The target is a peptidase inhibitor family I36 protein from Micrococcus.

Target sequence: MSLSKRIFAGAVTLSLLGGGVAAAQAASPTLCPSNRVCLFDHQDYVGLLGYRQGGGGLVNISSGANDKMSSWSNKTGSHGAWYANQNGGGGCYTMHPNTNNRYVGILFNDQASSWRTDRSC

Starting minibinder: QLTREEIAEIQKESDEEMKPYAKKLTKEFRIFLMNKVMAEIKKAKTPEEFRAFMREIMKEIKNVQ

Predicted complex (target, then binder):
Amino acid sequence: MSLSKRIFAGAVTLSLLGGGVAAAQAASPTLCPSNRVCLFDHQDYVGLLGYRQGGGGLVNISSGANDKMSSWSNKTGSHGAWYANQNGGGGCYTMHPNTNNRYVGILFNDQASSWRTDRSC
Amino acid sequence: QLTREEIAEIQKESDEEMKPYAKKLTKEFRIFLMNKVMAEIKKAKTPEEFRAFMREIMKEIKNVQ
């Protein structure tokens, strides 16, 4: 898709505000089961990497899913956190209860290497 | 404190400027910058403060290969 479609569909002008672009359907984490925290390979909850119940301690992300996360969904009532390195290293990034993040940002993208679903940072 | 919407908007602005440089950054340098951004998010009181901070991040990215 061209860059112009993404930029002007943002919340700004004409965009997804009802009369705009046909591609303005809001992204939704439909692949994330209820009461789970989910990590996704691409923006907008595409490419489910895995999910966990709330209340889980720190685990490393599997080698096949490591350094791939671009979006996440927390459908639990618990805080969670993800980390840039294995074993909780490299800084800590909170996943608030009942919150989604459609894109972690270019600096944060493809970094997650460990995570937990039992507390925030 | 900034709202989630304000943070996301400013990050989106910064992402467009960062895009040409992102492939050249090491993981360690990205983690260093990520930690600075997260600390600033906690303390910045206005969107203008956070934008100014992100401009300084961009200077660091451009000055450090």

Every structure and every change in binding described here is computed, not measured.

## Design 1: R30L

Should the binder substitution R30L be considered a downgrade from the starting design?

Prediction: Yes, a large downgrade. R30, on the binder's second helix, hydrogen bonds to the backbone of target N109. Leucine's side chain cannot make that bond, and the variant finds no convincing position on the target. The starting sequence remains the working design.

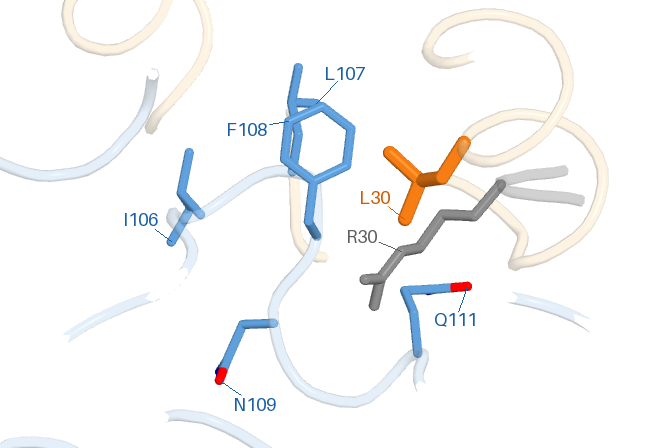
R30L beside target L107, N109 and Q111, with the old side chain in gray, the new one in orange and target residues in blue. The close-ups each come from a single predicted structure, whose polar contacts are dashed; some don't hold up in repeat predictions, and the text doesn't count them.

## Design 2: D15I, M34Y and N35T

Weaker or stronger: the binder with D15I, M34Y and N35T?

Prediction: Far weaker. Binder D15 hydrogen bonds to the backbone of target I106, binder M34 nestles among target W82, Y93, L107, F108 and Q111, and binder N35 hydrogen bonds to that same Y93. The variant has no reliable binding mode. Lost hydrogen bonds or crowding by tyrosine could be responsible, but the effects cannot be separated.

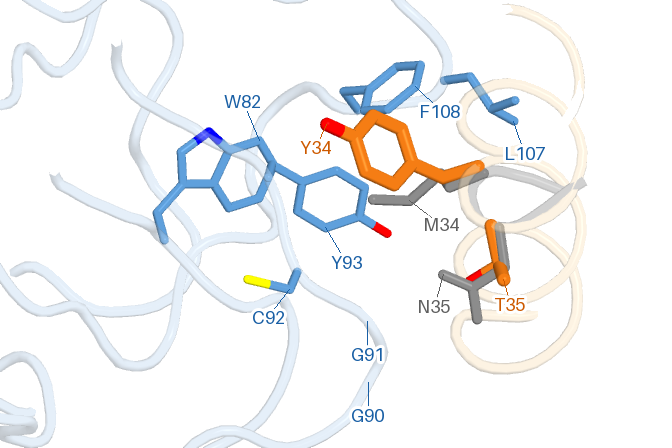
M34Y and N35T laid onto the earlier design's pose, near target W82, Y93 and F108.

## Design 3: R4D

What does R4D do to affinity for the target?

Prediction: Reduces it. R4, early in the binder's first helix, only grazes target T99, and aspartate makes no lasting contact. So small a loss hardly explains the result, though the reversed charge may matter.

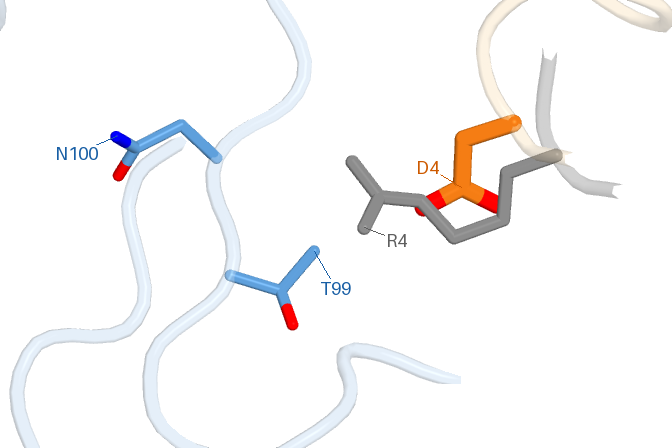
R4D with target T99 and N100.

## Design 4: R4N

Is the R4N variant a downgrade from the working design?

Prediction: Yes, a downgrade. Neutral asparagine also gives up the faint contact with target T99. Both replacements remove a positive charge, which suggests that arginine's charge or reach is useful here. R4 stays.

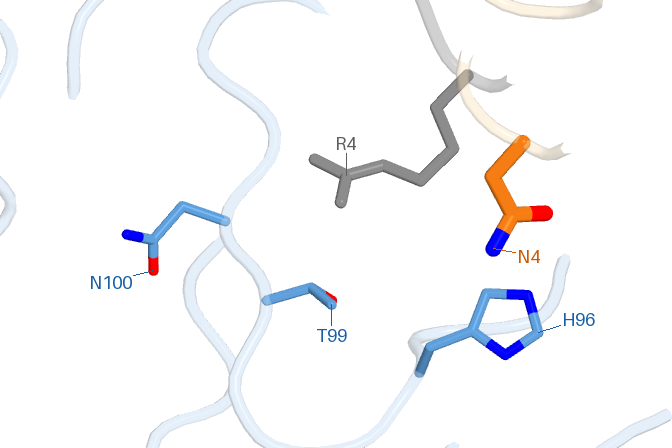
R4N with target H96, T99 and N100.

## Design 5: D15W, M18Q and L25W

Is the binder weaker or stronger with D15W, M18Q and L25W?

Prediction: Much weaker. On the binder's first helix, D15 rests against target G105 and I106, and M18 against target I106 and L107. Binder L25, in a loop, just brushes target L107. The variant cannot be placed with confidence. Losing D15's hydrogen bond and putting polar glutamine against greasy side chains are plausible causes, though neither is tested alone.

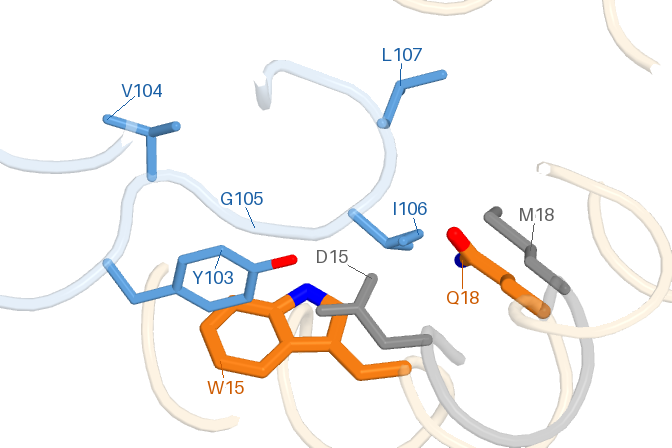
D15W and M18Q near target G105, I106 and L107.

## Design 6: K19W

How does K19W affect affinity?

Prediction: It reduces it. K19, on the binder's first helix, lies against target I106, while tryptophan scarcely touches it. Lysine's flexible carbon chain may fit this surface better than a rigid ring can.

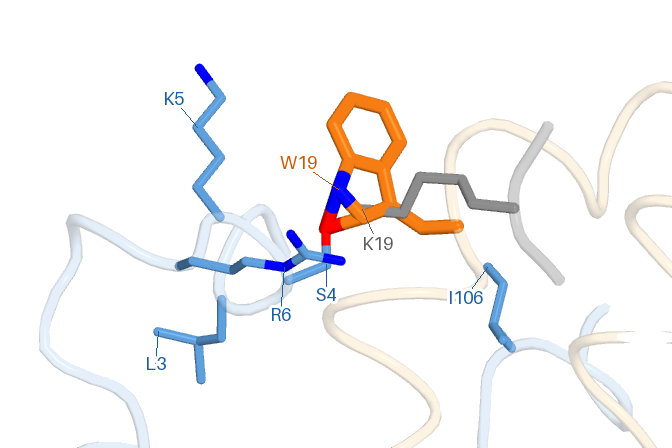
K19W with target I106 and the target stretch from L3 to R6.

## Design 7: K19W, K27T and M34N

Do K19W, K27T and M34N together amount to a downgrade?

Prediction: Yes, a severe one. Binder K27, on the second helix, forms a salt bridge with target D67 and hydrogen bonds to target S113 and the backbones of A84 and Q111. Threonine lacks its reach and charge, asparagine puts an amide into M34's largely hydrophobic site, and no dependable complex emerges. K19W alone costs less, so the other substitutions probably add to the damage.

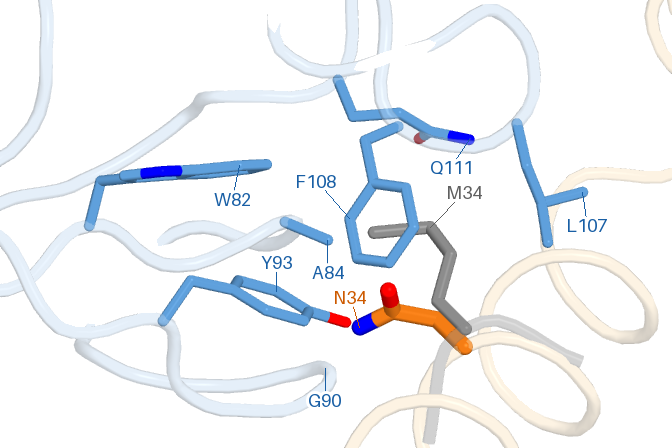
M34N laid onto the earlier design's pose, among target W82, Y93, L107 and F108.

## Design 8: K27I

Weaker or stronger: the binder with K27I?

Prediction: Far weaker. Isoleucine can neither pair with target D67 nor replace lysine's side-chain hydrogen bonds, and the binder's placement becomes uncertain. That one substitution does so much suggests K27 is an anchor.

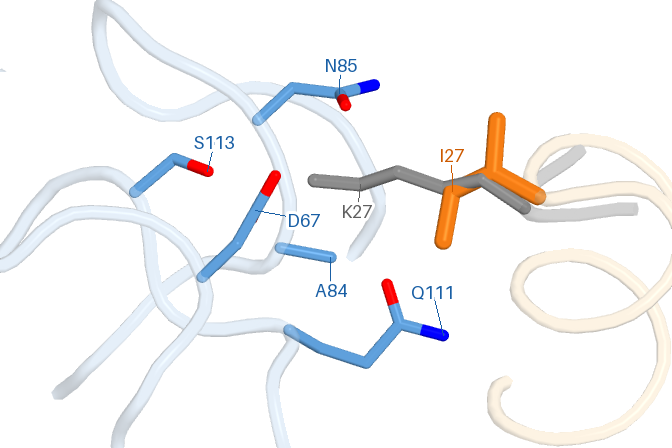
K27I laid onto the earlier design's pose, facing target D67, A84, Q111 and S113.

## Design 9: K27L

And what does K27L do to affinity?

Prediction: Reduces it sharply. Leucine generally suits a helix better than isoleucine, yet it too leaves the binder without a clear seat. The likely common problem is the missing charged amino group, which the oxygen atoms around target D67 are well arranged to receive. K27 stays.

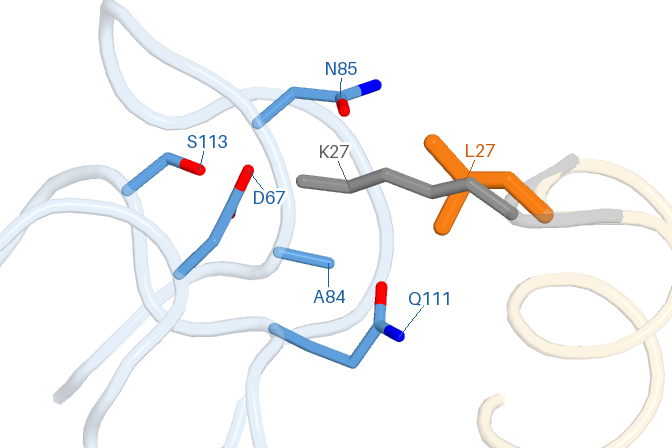
K27L facing target D67, A84, Q111 and S113.

## Design 10: R30A

Should we count R30A as a downgrade?

Prediction: Yes, a downgrade. The hydrogen bond to the backbone of target N109 disappears, alanine only skims target L107 and Q111, and the binder shifts. The penalty is milder than with leucine, perhaps because a small side chain is easier to accommodate. The working design is still the starting sequence.

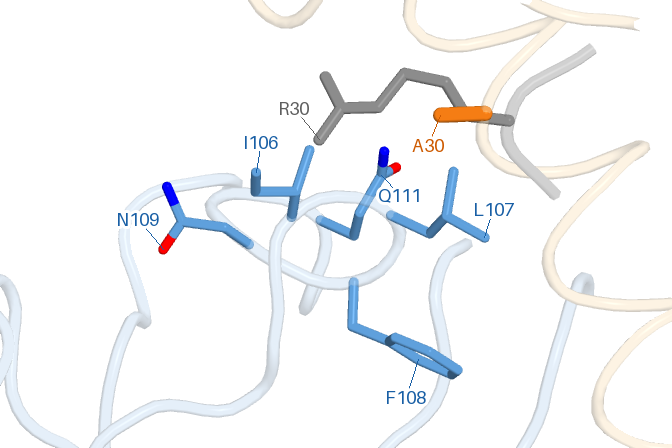
R30A beside target L107, N109 and Q111.

## Design 11: Q11R, K12A and R30K

Does the binder come out weaker or stronger with Q11R, K12A and R30K?

Prediction: Stronger. On the binder's first helix, Q11 only brushes target V104 and F108, whereas arginine hydrogen bonds to the V104 backbone and leans on the F108 ring. Binder position 12 has no stable contact before or after. Binder K30 keeps the positive charge but drops the bond to target N109, lightly touching L107 and Q111 instead.

The new contacts at position 11 are a tempting explanation, but no substitution can be credited individually. All three enter the working design.

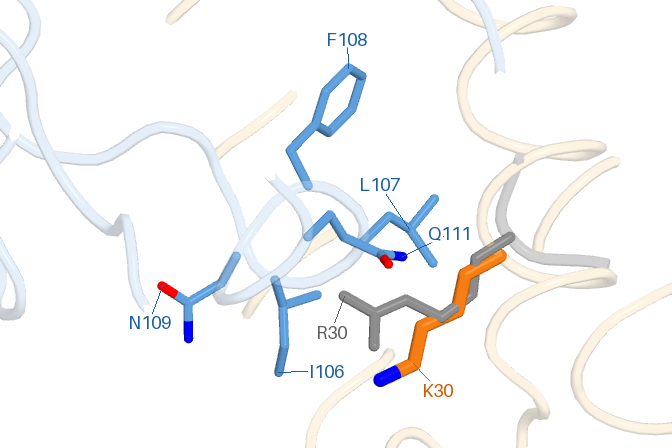
R30K beside target L107, N109 and Q111.

## Design 12: S14F

Is S14F a step down from the new working design?

Prediction: No, essentially a lateral move. Neither serine nor phenylalanine at this first-helix position keeps hold of the target, so the added ring appears to go unused. Elsewhere, binder M34 loses contact with target W82 at no evident net cost. S14F is not kept.

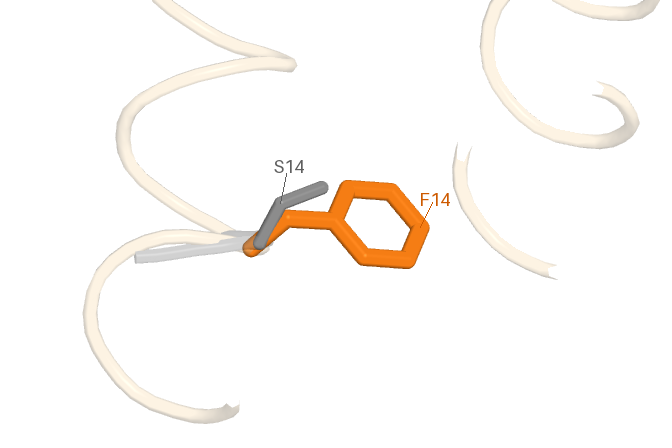
S14F, with no target residue close enough to be drawn.

## Design 13: M34T

Weaker or stronger: the binder with M34T?

Prediction: Stronger. Threonine gives up methionine's contacts with target W82 and Q111, but stays against L107 and F108 and now hydrogen bonds to Y93. Its methyl and hydroxyl groups seem well matched to a hydrophobic patch with a tyrosine hydroxyl nearby.

Other contacts adjust too. Binder K27 settles against target D67 and gains a hydrogen bond to target N85, binder K30 closes in on target L107, and binder N35 loses its bond to target Y93. Some of the benefit may come from this resettling. M34T is carried forward.

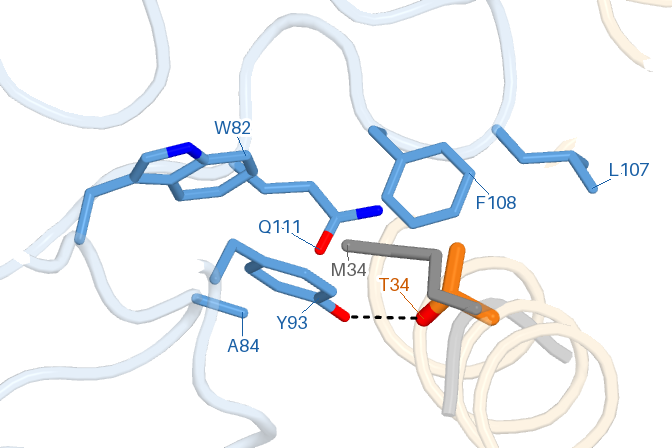
M34T among target W82, Y93, L107 and F108.

## Design 14: I31L

What happens to affinity with I31L?

Prediction: It falls. I31, on the binder's second helix, sits against target A84 and G90. Leucine keeps only the G90 contact, and binder K27 loses its hydrogen bond to target N85. Isoleucine branches closer to the backbone, which may fit these small target residues better. I31 stays.

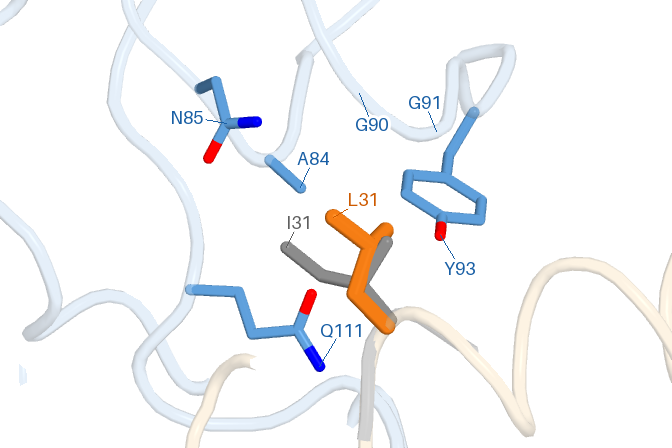
I31L near target A84, N85 and G90.

## Design 15: R4K, D15R and A22S

Would R4K, D15R and A22S together be a downgrade?

Prediction: Yes, a large one. In the working design, binder R4 grazes target H96, while binder D15 and A22 both contact target I106. The variant has no trustworthy docked arrangement. Arginine cannot accept a backbone hydrogen bond as D15 can, making D15R a reasonable suspect, though the others may contribute. None is kept.

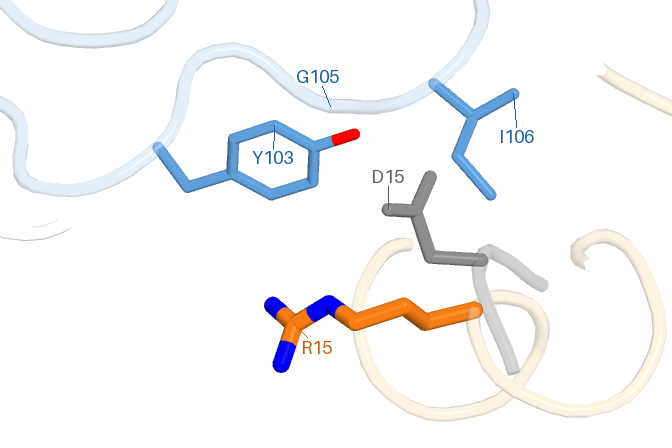
D15R laid onto the earlier design's pose, near target Y103, G105 and I106.

## Design 16: R11K

Is binding weaker or stronger with R11K?

Prediction: Stronger. Lysine keeps the contact with target F108 but loses arginine's hydrogen bond to the backbone of target V104. The contacts do not explain the gain, although they do suggest that this bond is dispensable. R11K joins the working design.

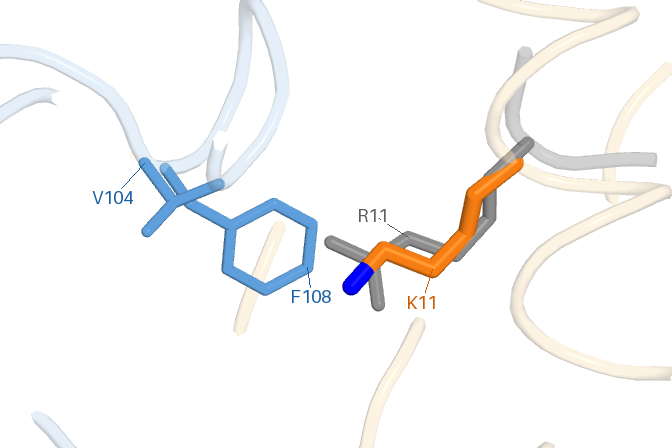
R11K beside target V104 and F108.

## Design 17: N35P

What does N35P do to affinity?

Prediction: Reduces it greatly. By now binder N35 makes only glancing contact with target G90 and G91, yet with proline there is no credible bound arrangement. The likely cause lies within the binder: proline lacks a backbone NH and could distort the second helix right beside T34.

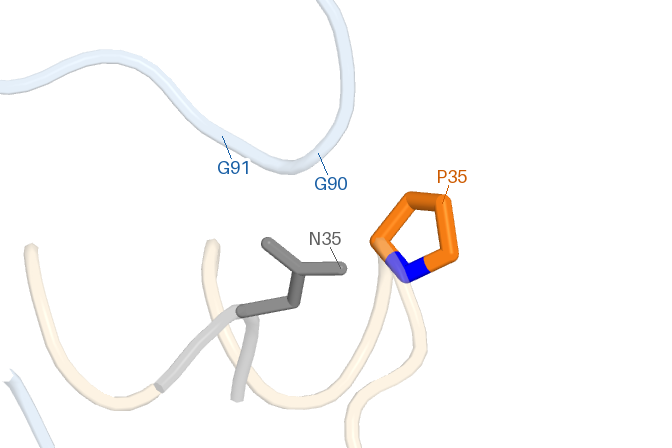
N35P laid onto the earlier design's pose, near target G90 and G91.

## Design 18: M38E

Should M38E be considered a downgrade from the working design?

Prediction: Yes, a major downgrade. M38, on the binder's second helix, lies against target Y93 and F108, while glutamate retains only Y93. A charged group is probably costly to strip of water beside these aromatic rings. M38 stays.

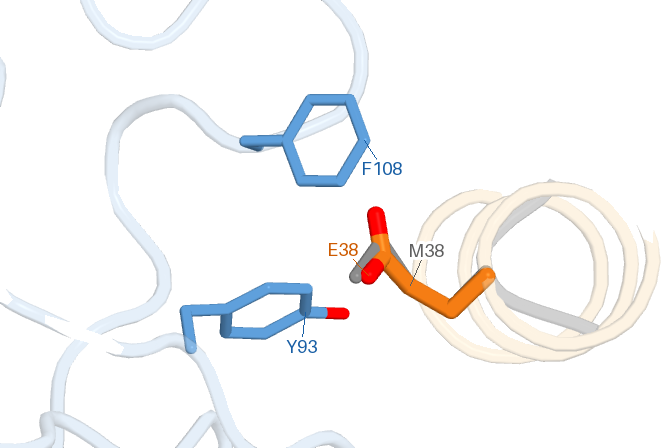
M38E beside target Y93 and F108.

## The resulting binder

The best overall is design 16, which differs from the start by Q11K, K12A, R30K and M34T. It is predicted to bind far better than the starting design, and its interface is modelled with confidence.

Final sequence: QLTREEIAEIKAESDEEMKPYAKKLTKEFKIFLTNKVMAEIKKAKTPEEFRAFMREIMKEIKNVQ

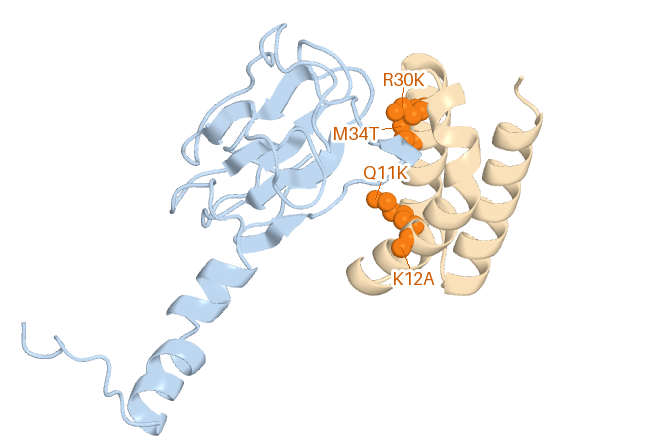
The whole final complex, with the target in pale blue, the binder in pale orange and the side chains that differ from the start as orange spheres.

## What this target wants

The predictions favor a lysine at binder position 27, pairing with target D67 and hydrogen bonding to target A84, N85, Q111 and S113. They also favor hydrophobic cover for target I106, L107 and F108, supplied by binder M18, A22, L33 and M38, although only M38 is tested alone. At binder position 34, threonine does better than methionine, combining packing with a hydrogen bond to target Y93. At position 31, isoleucine is preferred to leucine.

Long, positively charged side chains are favored at binder positions 4, 11 and 30. In the final model, R4 rests on target H96, K11 on target F108, and K30 on target L107 while also reaching the backbone of target N109. Binder D15 looks worth keeping for its bond to the target I106 backbone, though it is only ever changed alongside other residues.

The predictions argue against hydrophobic replacements at binder positions 27 and 30, losing the positive charge at 4, tryptophan at 19, glutamate at 38, and proline within the second helix.